Biochemist: The target is a bacterial carrier domain-containing protein.

Target sequence: MLSEKELFEKLEDAIRAVLNTEEGDITKESMFKADLDAESIDYLDISYEIEQRTGVELDFTEALQYITEKKGDDITDISVQDIIDYMMLVLRKKEEEEKQ

Starting nanobody: EVQLVESGGGLVQPGGSLRLSCAASGFTFDGFSMAWYRQAPGKGRELVAGIYYDGRARYADSVKGRFTISRDNAKNTLYLQMNSLRPEDTAVYYCAAVNLDYDKLSDFRVYWGQGTLVTVSS

Computed backbone of the complex, before any changes:
């Protein structure tokens, strides 16, 4: 199973591939809209790039539903760490299913 | 109710061309970014091309130079012109719409069409 560090590195690469950001500072605290200037369709592209790099299918609608359930349904932006937390959940569920 | 309906799929020989259409009802395109995805048998759904609300387009490397995405917001229709088709382009092609105007992240939605089959074979 990928570590959080490995996952962050792959997510950073996926984000740069889609958003063409030139700054070197993407952090776990970076906000997709406010800091990274993401648009709604970029989430679909980022999901694809993440799948290519990790083998983990990321449904961004499901990810946002999970995040809003935890943080409140009135939030307007998410962080890189929010996606990492969701993806770690997905990876743990897959590992548990493989042990059954 | 939001609906996306794809059309224009079919059987075509390698090197041929097809034009896919996606007609939308229940919403207007000017608040949405649009994309085409495809799914080959036994594979996951992959991005083919996306078009932002302002007309910027992006393409998967595998189709760049062969496929052209476009939109006609007045007709609520998305298009994919596919040229120089190859057997590996065989897939069900899906139209997707992503809303831009939401007050809350819980209102984020991706709408999918039912798909249109493209078969590239001799």
């Amino acid at each position: 199973m990928l570590s959080e560090k490995e996952l962050f590195e792959k997510l950073e690469d996926a984000i740069r591939a889609v958003l063409n950001t030139e700054e070197g500072d993407i952090t776990k605290e970076s906000m997709f809209k406010a800091d990274l200037d993401a648009e709604s369709i970029d989430y679909l592209d980022i999901s694809y790039e993440i799948e290519q790099r990790t083998g983990v299918e990321l449904d961004f609608t499901e990810a946002l539903q999970y995040i809003t359930e935890k943080k409140g349904d009135d939030i307007t932006d998410i962080s890189v760490q929010d996606i990492i937390d969701y993806m770690m959940l997905v990876l743990r569920k897959k590992e548990e299913e493989e042990k059954q | 109710e939001v609906q996306l309906v794809e059309s224009g799929g079919g059987l075509v020989q390698p090197g041929g061309s097809l034009r896919l259409s996606c007609a939308a009802s229940g919403f207007t395109f000017d608040g949405f970014s649009m994309a085409w995805y495809r799914q080959a048998p036994g594979k996951g759904r992959e991005l083919v091309a996306g078009i932002y609300y302002d007309g910027r387009a992006r393409y998967a490397d595998s189709v760049k130079g062969r496929f052209t995405i476009s939109r006609d917001n007045a007709k609520n229709t998305l298009y994919l012109q596919m040229n120089s088709l190859r057997p590996e382009d065989t897939a069900v092609y899906y139209c997707a719409a992503v809303n831009l105007d939401y007050d809350k992240l819980s209102d984020f939605r991706v709408y999918w069409g039912q798909g249109t089959l493209v078969t590239v074979s001799s």

Structural biologist: None of these binders has been made or tested, so all structures and outcomes are predictions.

Biochemist: Numbering each chain sequentially, does the nanobody mutation L105S improve binding, or is it a liability?

Structural biologist: It's a predicted liability. L105, in the CDR3 loop, rests against target I75, T76, D77 and I78, with a backbone hydrogen bond to I75. The serine variant has no reliable pose. Serine is probably too small and polar for this patch, so leucine stays.

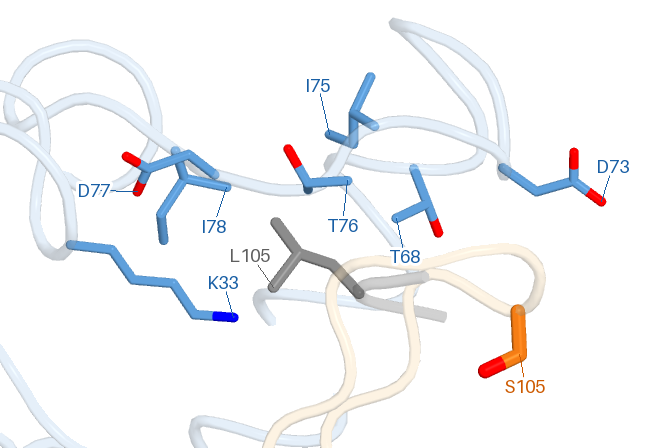
L105S overlaid on the earlier pose near target I75 to I78, with the old side chain gray, the new one orange and target residues blue. Each close-up shows one of several predicted models, with close polar atoms joined by dashes; the discussion ignores those that don't recur across predictions.

Biochemist: Does V110R hurt binding?

Structural biologist: Yes, it hurts predicted binding. V110 in CDR3 touches target L44, while arginine can't be placed with confidence. A long, charged side chain likely makes a poor partner for that leucine.

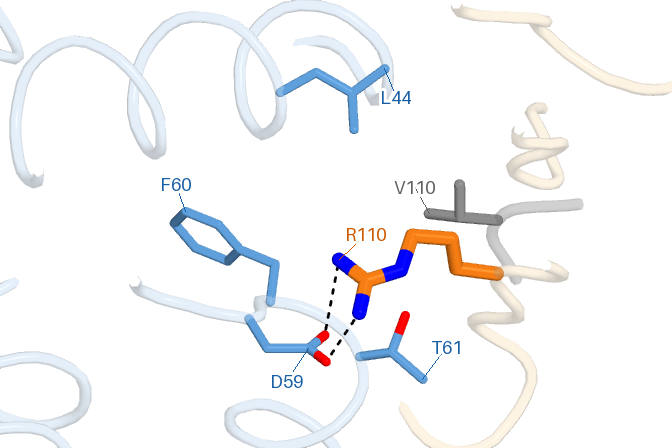
V110R with target L44, D59, F60 and T61.

Biochemist: Is binding impaired by V98L?

Structural biologist: Yes, modelled binding is impaired. V98 in CDR3 nestles against target S40, I41 and L44, and the leucine variant's pose is uncertain. Both residues are hydrophobic, which suggests that size or shape matters here.

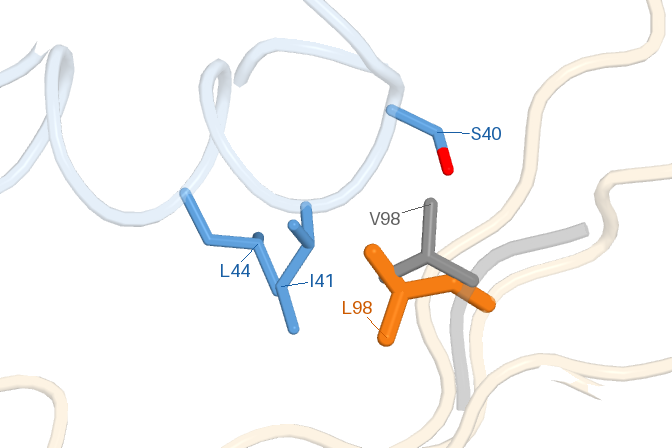
V98L with target S40, I41 and L44.

Biochemist: How does I51Y stack up against the best design so far?

Structural biologist: Roughly level in predicted binding, so it isn't kept. I51 in CDR2 only grazes target I41, and tyrosine makes no consistent contact, so little changes at the interface.

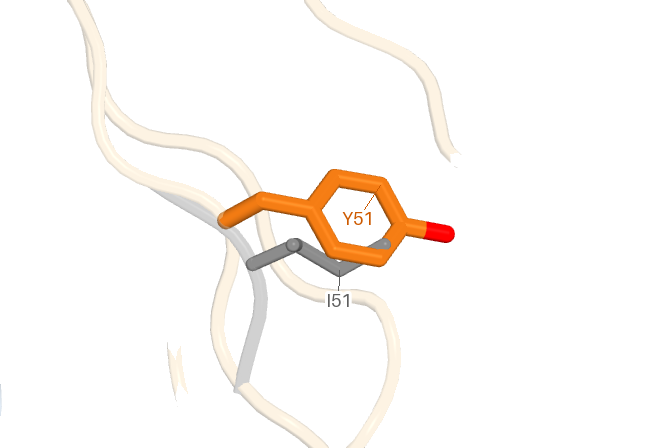
I51Y, with no target residue close enough to draw.

Biochemist: Does L105D help, or is it a liability?

Structural biologist: It's a liability for computed binding. Leucine's fit along target I75 to I78 gives way to an uncertain pose. Aspartate's charge is probably unwelcome beside two isoleucines and the target's acidic D77.

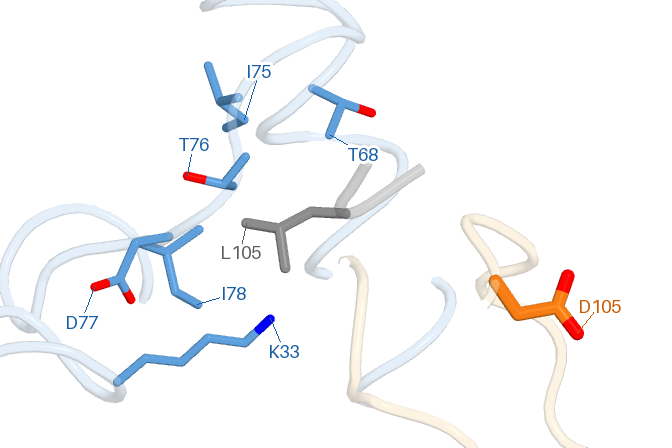
L105D overlaid on the earlier pose near target K33, T68 and I75 to I78.

Biochemist: Does R56N hurt binding?

Structural biologist: No, predicted binding is essentially unchanged, and the starting design stays. R56 in CDR2 forms a salt bridge with target E39. Asparagine has no dependable placement, so the contacts don't explain why it's tolerated.

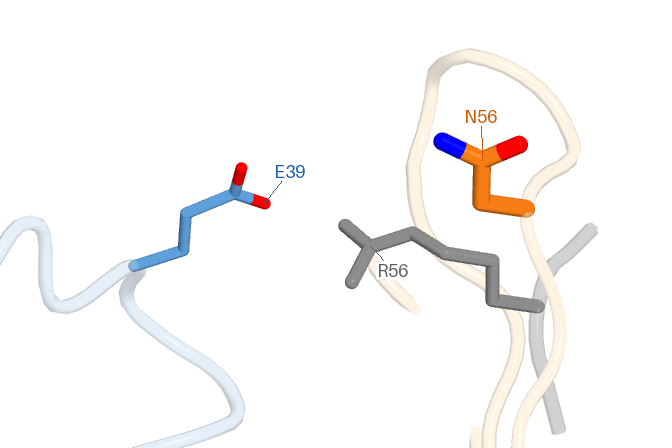
R56N with target E39.

Biochemist: Is binding impaired by Y102P?

Structural biologist: Not at all; it's predicted to be greatly enhanced, making this the best design so far. Y102 in CDR3 leans on target K33, whereas proline only brushes K33 and T76. Binder L105 also loses its backbone hydrogen bond to target I75 and its contact with I78. These changes don't explain the gain, though proline restricts the backbone and may favor a useful loop shape.

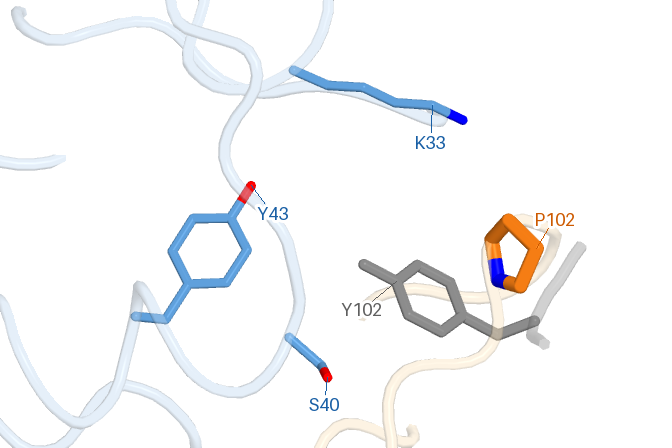
Y102P with target K33, S40 and Y43.

Biochemist: With P102 carried forward, how does the F108Y variant compare?

Structural biologist: About level in modelled binding, so phenylalanine stays. F108 in CDR3 lies against target Y43, F60, T61 and L64, and its backbone hydrogen-bonds to T61. Tyrosine keeps all that and adds target S40, while binder A35 meets target I41. Either aromatic ring seems to serve, and the added contacts bring no clear benefit.

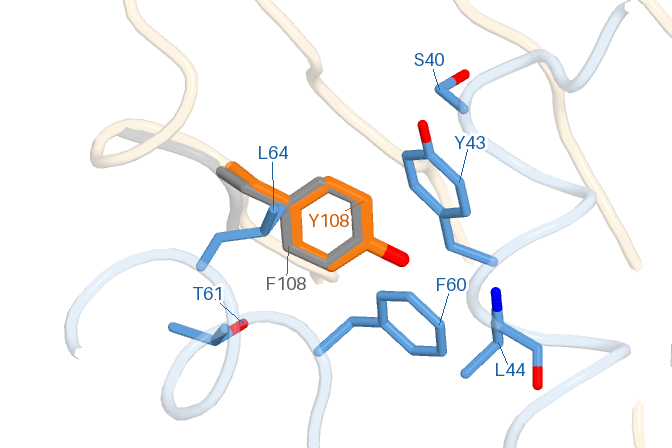
F108Y with target S40, Y43, F60, T61 and L64.

Biochemist: Is L105N an improvement or a liability?

Structural biologist: A severe liability for predicted binding. In the best design so far, L105 sits among target L64, I75, T76 and D77, and with asparagine no trustworthy pose emerges. Asparagine is close to leucine in size, which points to hydrophobic character as the missing property.

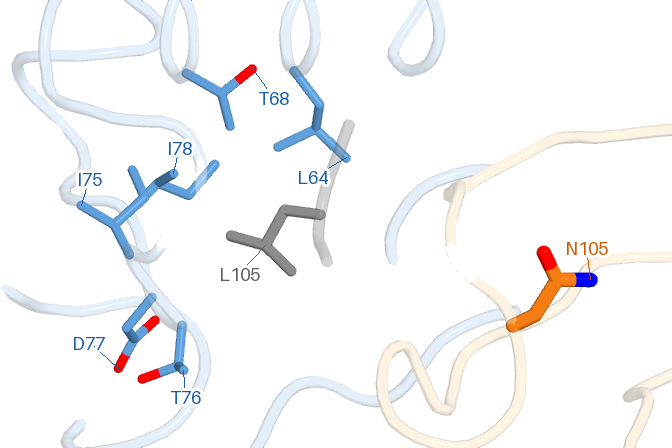
L105N overlaid on the earlier pose near target L64, I75, T76 and D77.

Biochemist: Does L105D hurt binding now that P102 is present?

Structural biologist: Yes, computed binding suffers badly. The same leucine contacts are at stake, and the aspartate variant again can't be positioned reliably. Like the serine and asparagine results, this suggests that target L64 and I75 need a nonpolar neighbor.

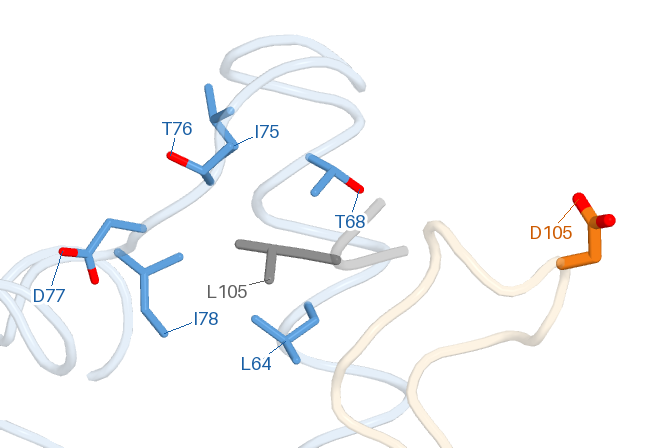
L105D overlaid on the earlier pose near target L64, T68 and I75 to I78.

Biochemist: Does R109L impair binding?

Structural biologist: No, predicted binding is enhanced, and the mutation is kept. R109 in CDR3 touches target T61, while leucine has no stable contact, so the interface offers no direct explanation. The benefit might come through the loop's conformation or the removal of a charge.

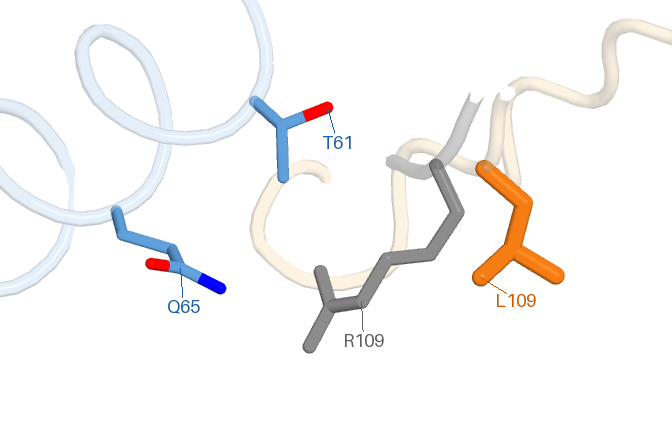
R109L with target T61 and Q65.

Biochemist: How does R58K stack up against the design with P102 and L109?

Structural biologist: Ahead of it in predicted binding, so it becomes the best design so far. R58 in CDR2 forms salt bridges with target D42 and D45 and a hydrogen bond to the backbone of target V18. Lysine keeps the bridges and gives up the hydrogen bond. Its compact charged tip may fit the acidic pair more easily.

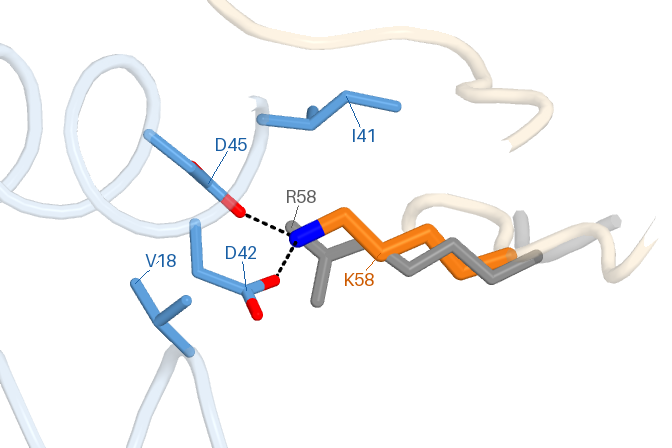
R58K with target V18, I41, D42 and D45.

Biochemist: Does K58V then improve binding, or set it back?

Structural biologist: It sets modelled binding back, so lysine stays. The salt bridges to target D42 and D45 disappear, and valine finds no lasting contact. This position appears to need both reach and positive charge.

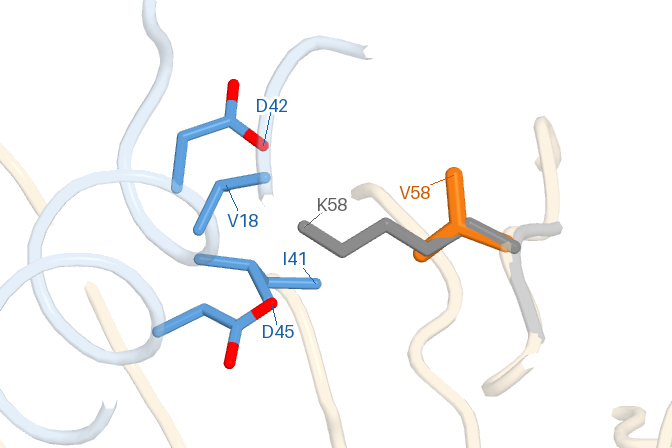
K58V with target V18, I41, D42 and D45.

Biochemist: Does R56S hurt binding?

Structural biologist: Yes, it's predicted to. The salt bridge to target E39 goes, and serine puts nothing steady in its place. Since asparagine is tolerated in the starting design, the bridge may matter more in this one, or asparagine may offer something serine can't.

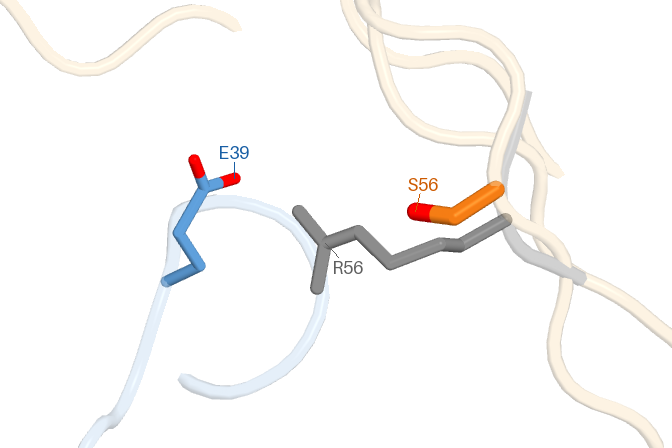
R56S with target E39.

Biochemist: Is binding impaired by G50K?

Structural biologist: Yes, computed binding is impaired. G50 in CDR2 hardly reaches target I41, while lysine lies against it and bridges to D42 and D45. Binder V98 and F108 gain contacts too. But binder K58 loses its bridges to those same aspartates, and binder S33 loses its hydrogen bond to target S40. The new lysine seems to compete for partners that are already taken.

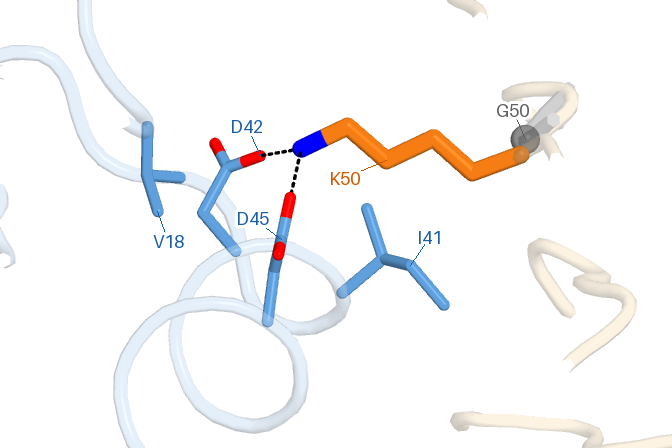
G50K with target V18, I41, D42 and D45.

Biochemist: Where does A96V stand against the best design so far?

Structural biologist: Roughly level in expected binding, and it isn't adopted. At the base of CDR3, alanine and valine both just skim target L44. Binder F108 trades contact with target Y43 for S40, apparently to little effect.

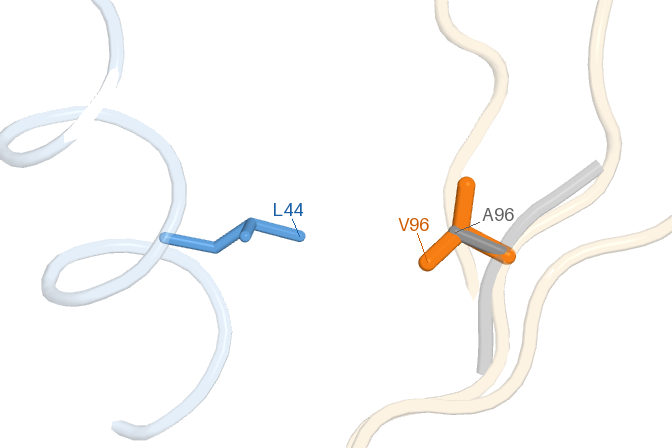
A96V with target L44.

Biochemist: Does Y52R improve binding, or is it a liability?

Structural biologist: It's a major predicted liability. Y52 in CDR2 covers target E39 and I41 and hydrogen-bonds to D42. Arginine engages only E39, forming a salt bridge there as binder R56 loses its own. Around target Y48, binder Y37 and W112 lose contact, while binder E46 gains it and R45 adds a backbone hydrogen bond. A charge seemingly can't replace tyrosine's ring and hydroxyl.

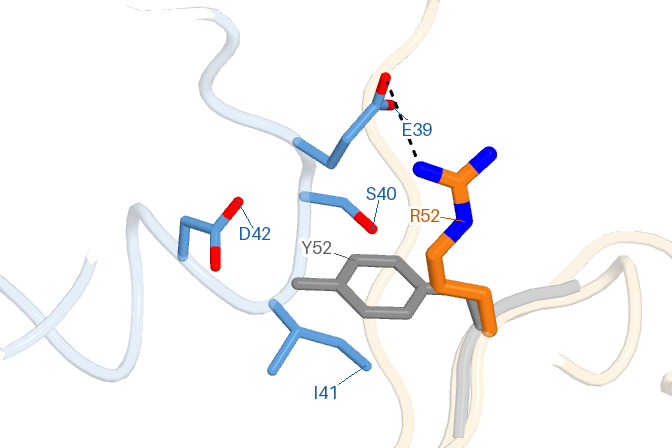
Y52R with target E39, S40, I41 and D42.

Biochemist: Which design comes out best overall?

Structural biologist: The one carrying R58K, Y102P and R109L. It's predicted to bind far better than the starting nanobody, with moderate confidence in its modelled interface.

Final sequence: EVQLVESGGGLVQPGGSLRLSCAASGFTFDGFSMAWYRQAPGKGRELVAGIYYDGRAKYADSVKGRFTISRDNAKNTLYLQMNSLRPEDTAVYYCAAVNLDPDKLSDFLVYWGQGTLVTVSS

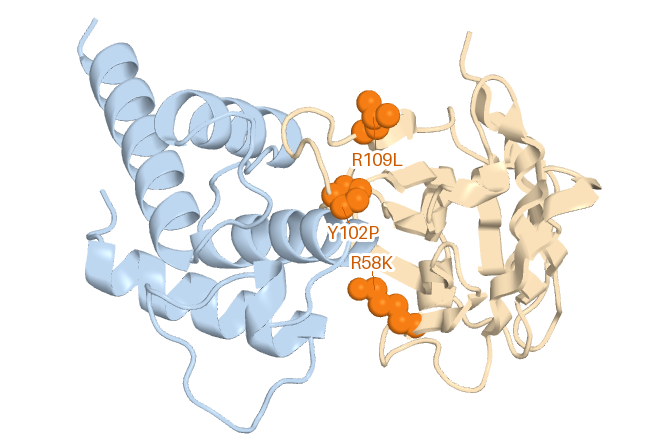
The whole final complex, with the target pale blue, the binder pale orange and the side chains changed by R58K, Y102P and R109L as orange spheres.

Biochemist: So what does this target want from a binder?

Structural biologist: The predictions favor hydrophobic CDR3 side chains of the appropriate shape: leucine at 105 against target L64 and I75, an aromatic ring at 108 against target Y43 and F60, and valines at 98 and 110 by target S40 and L44, respectively. They also favor proline at 102 and leucine at 109, though neither makes much contact. The binder's framework residues Y37 and W112 cover target L44 and Y48, but no variant tests them.

In CDR2, they favor tyrosine at 52, lysine at 58 facing target D42 and D45, and, less firmly, arginine at 56 facing target E39. They argue against small polar or acidic residues at 105, leucine at 98, arginine at 52 or 110, and a lysine at 50 that vies with K58 for the same aspartates.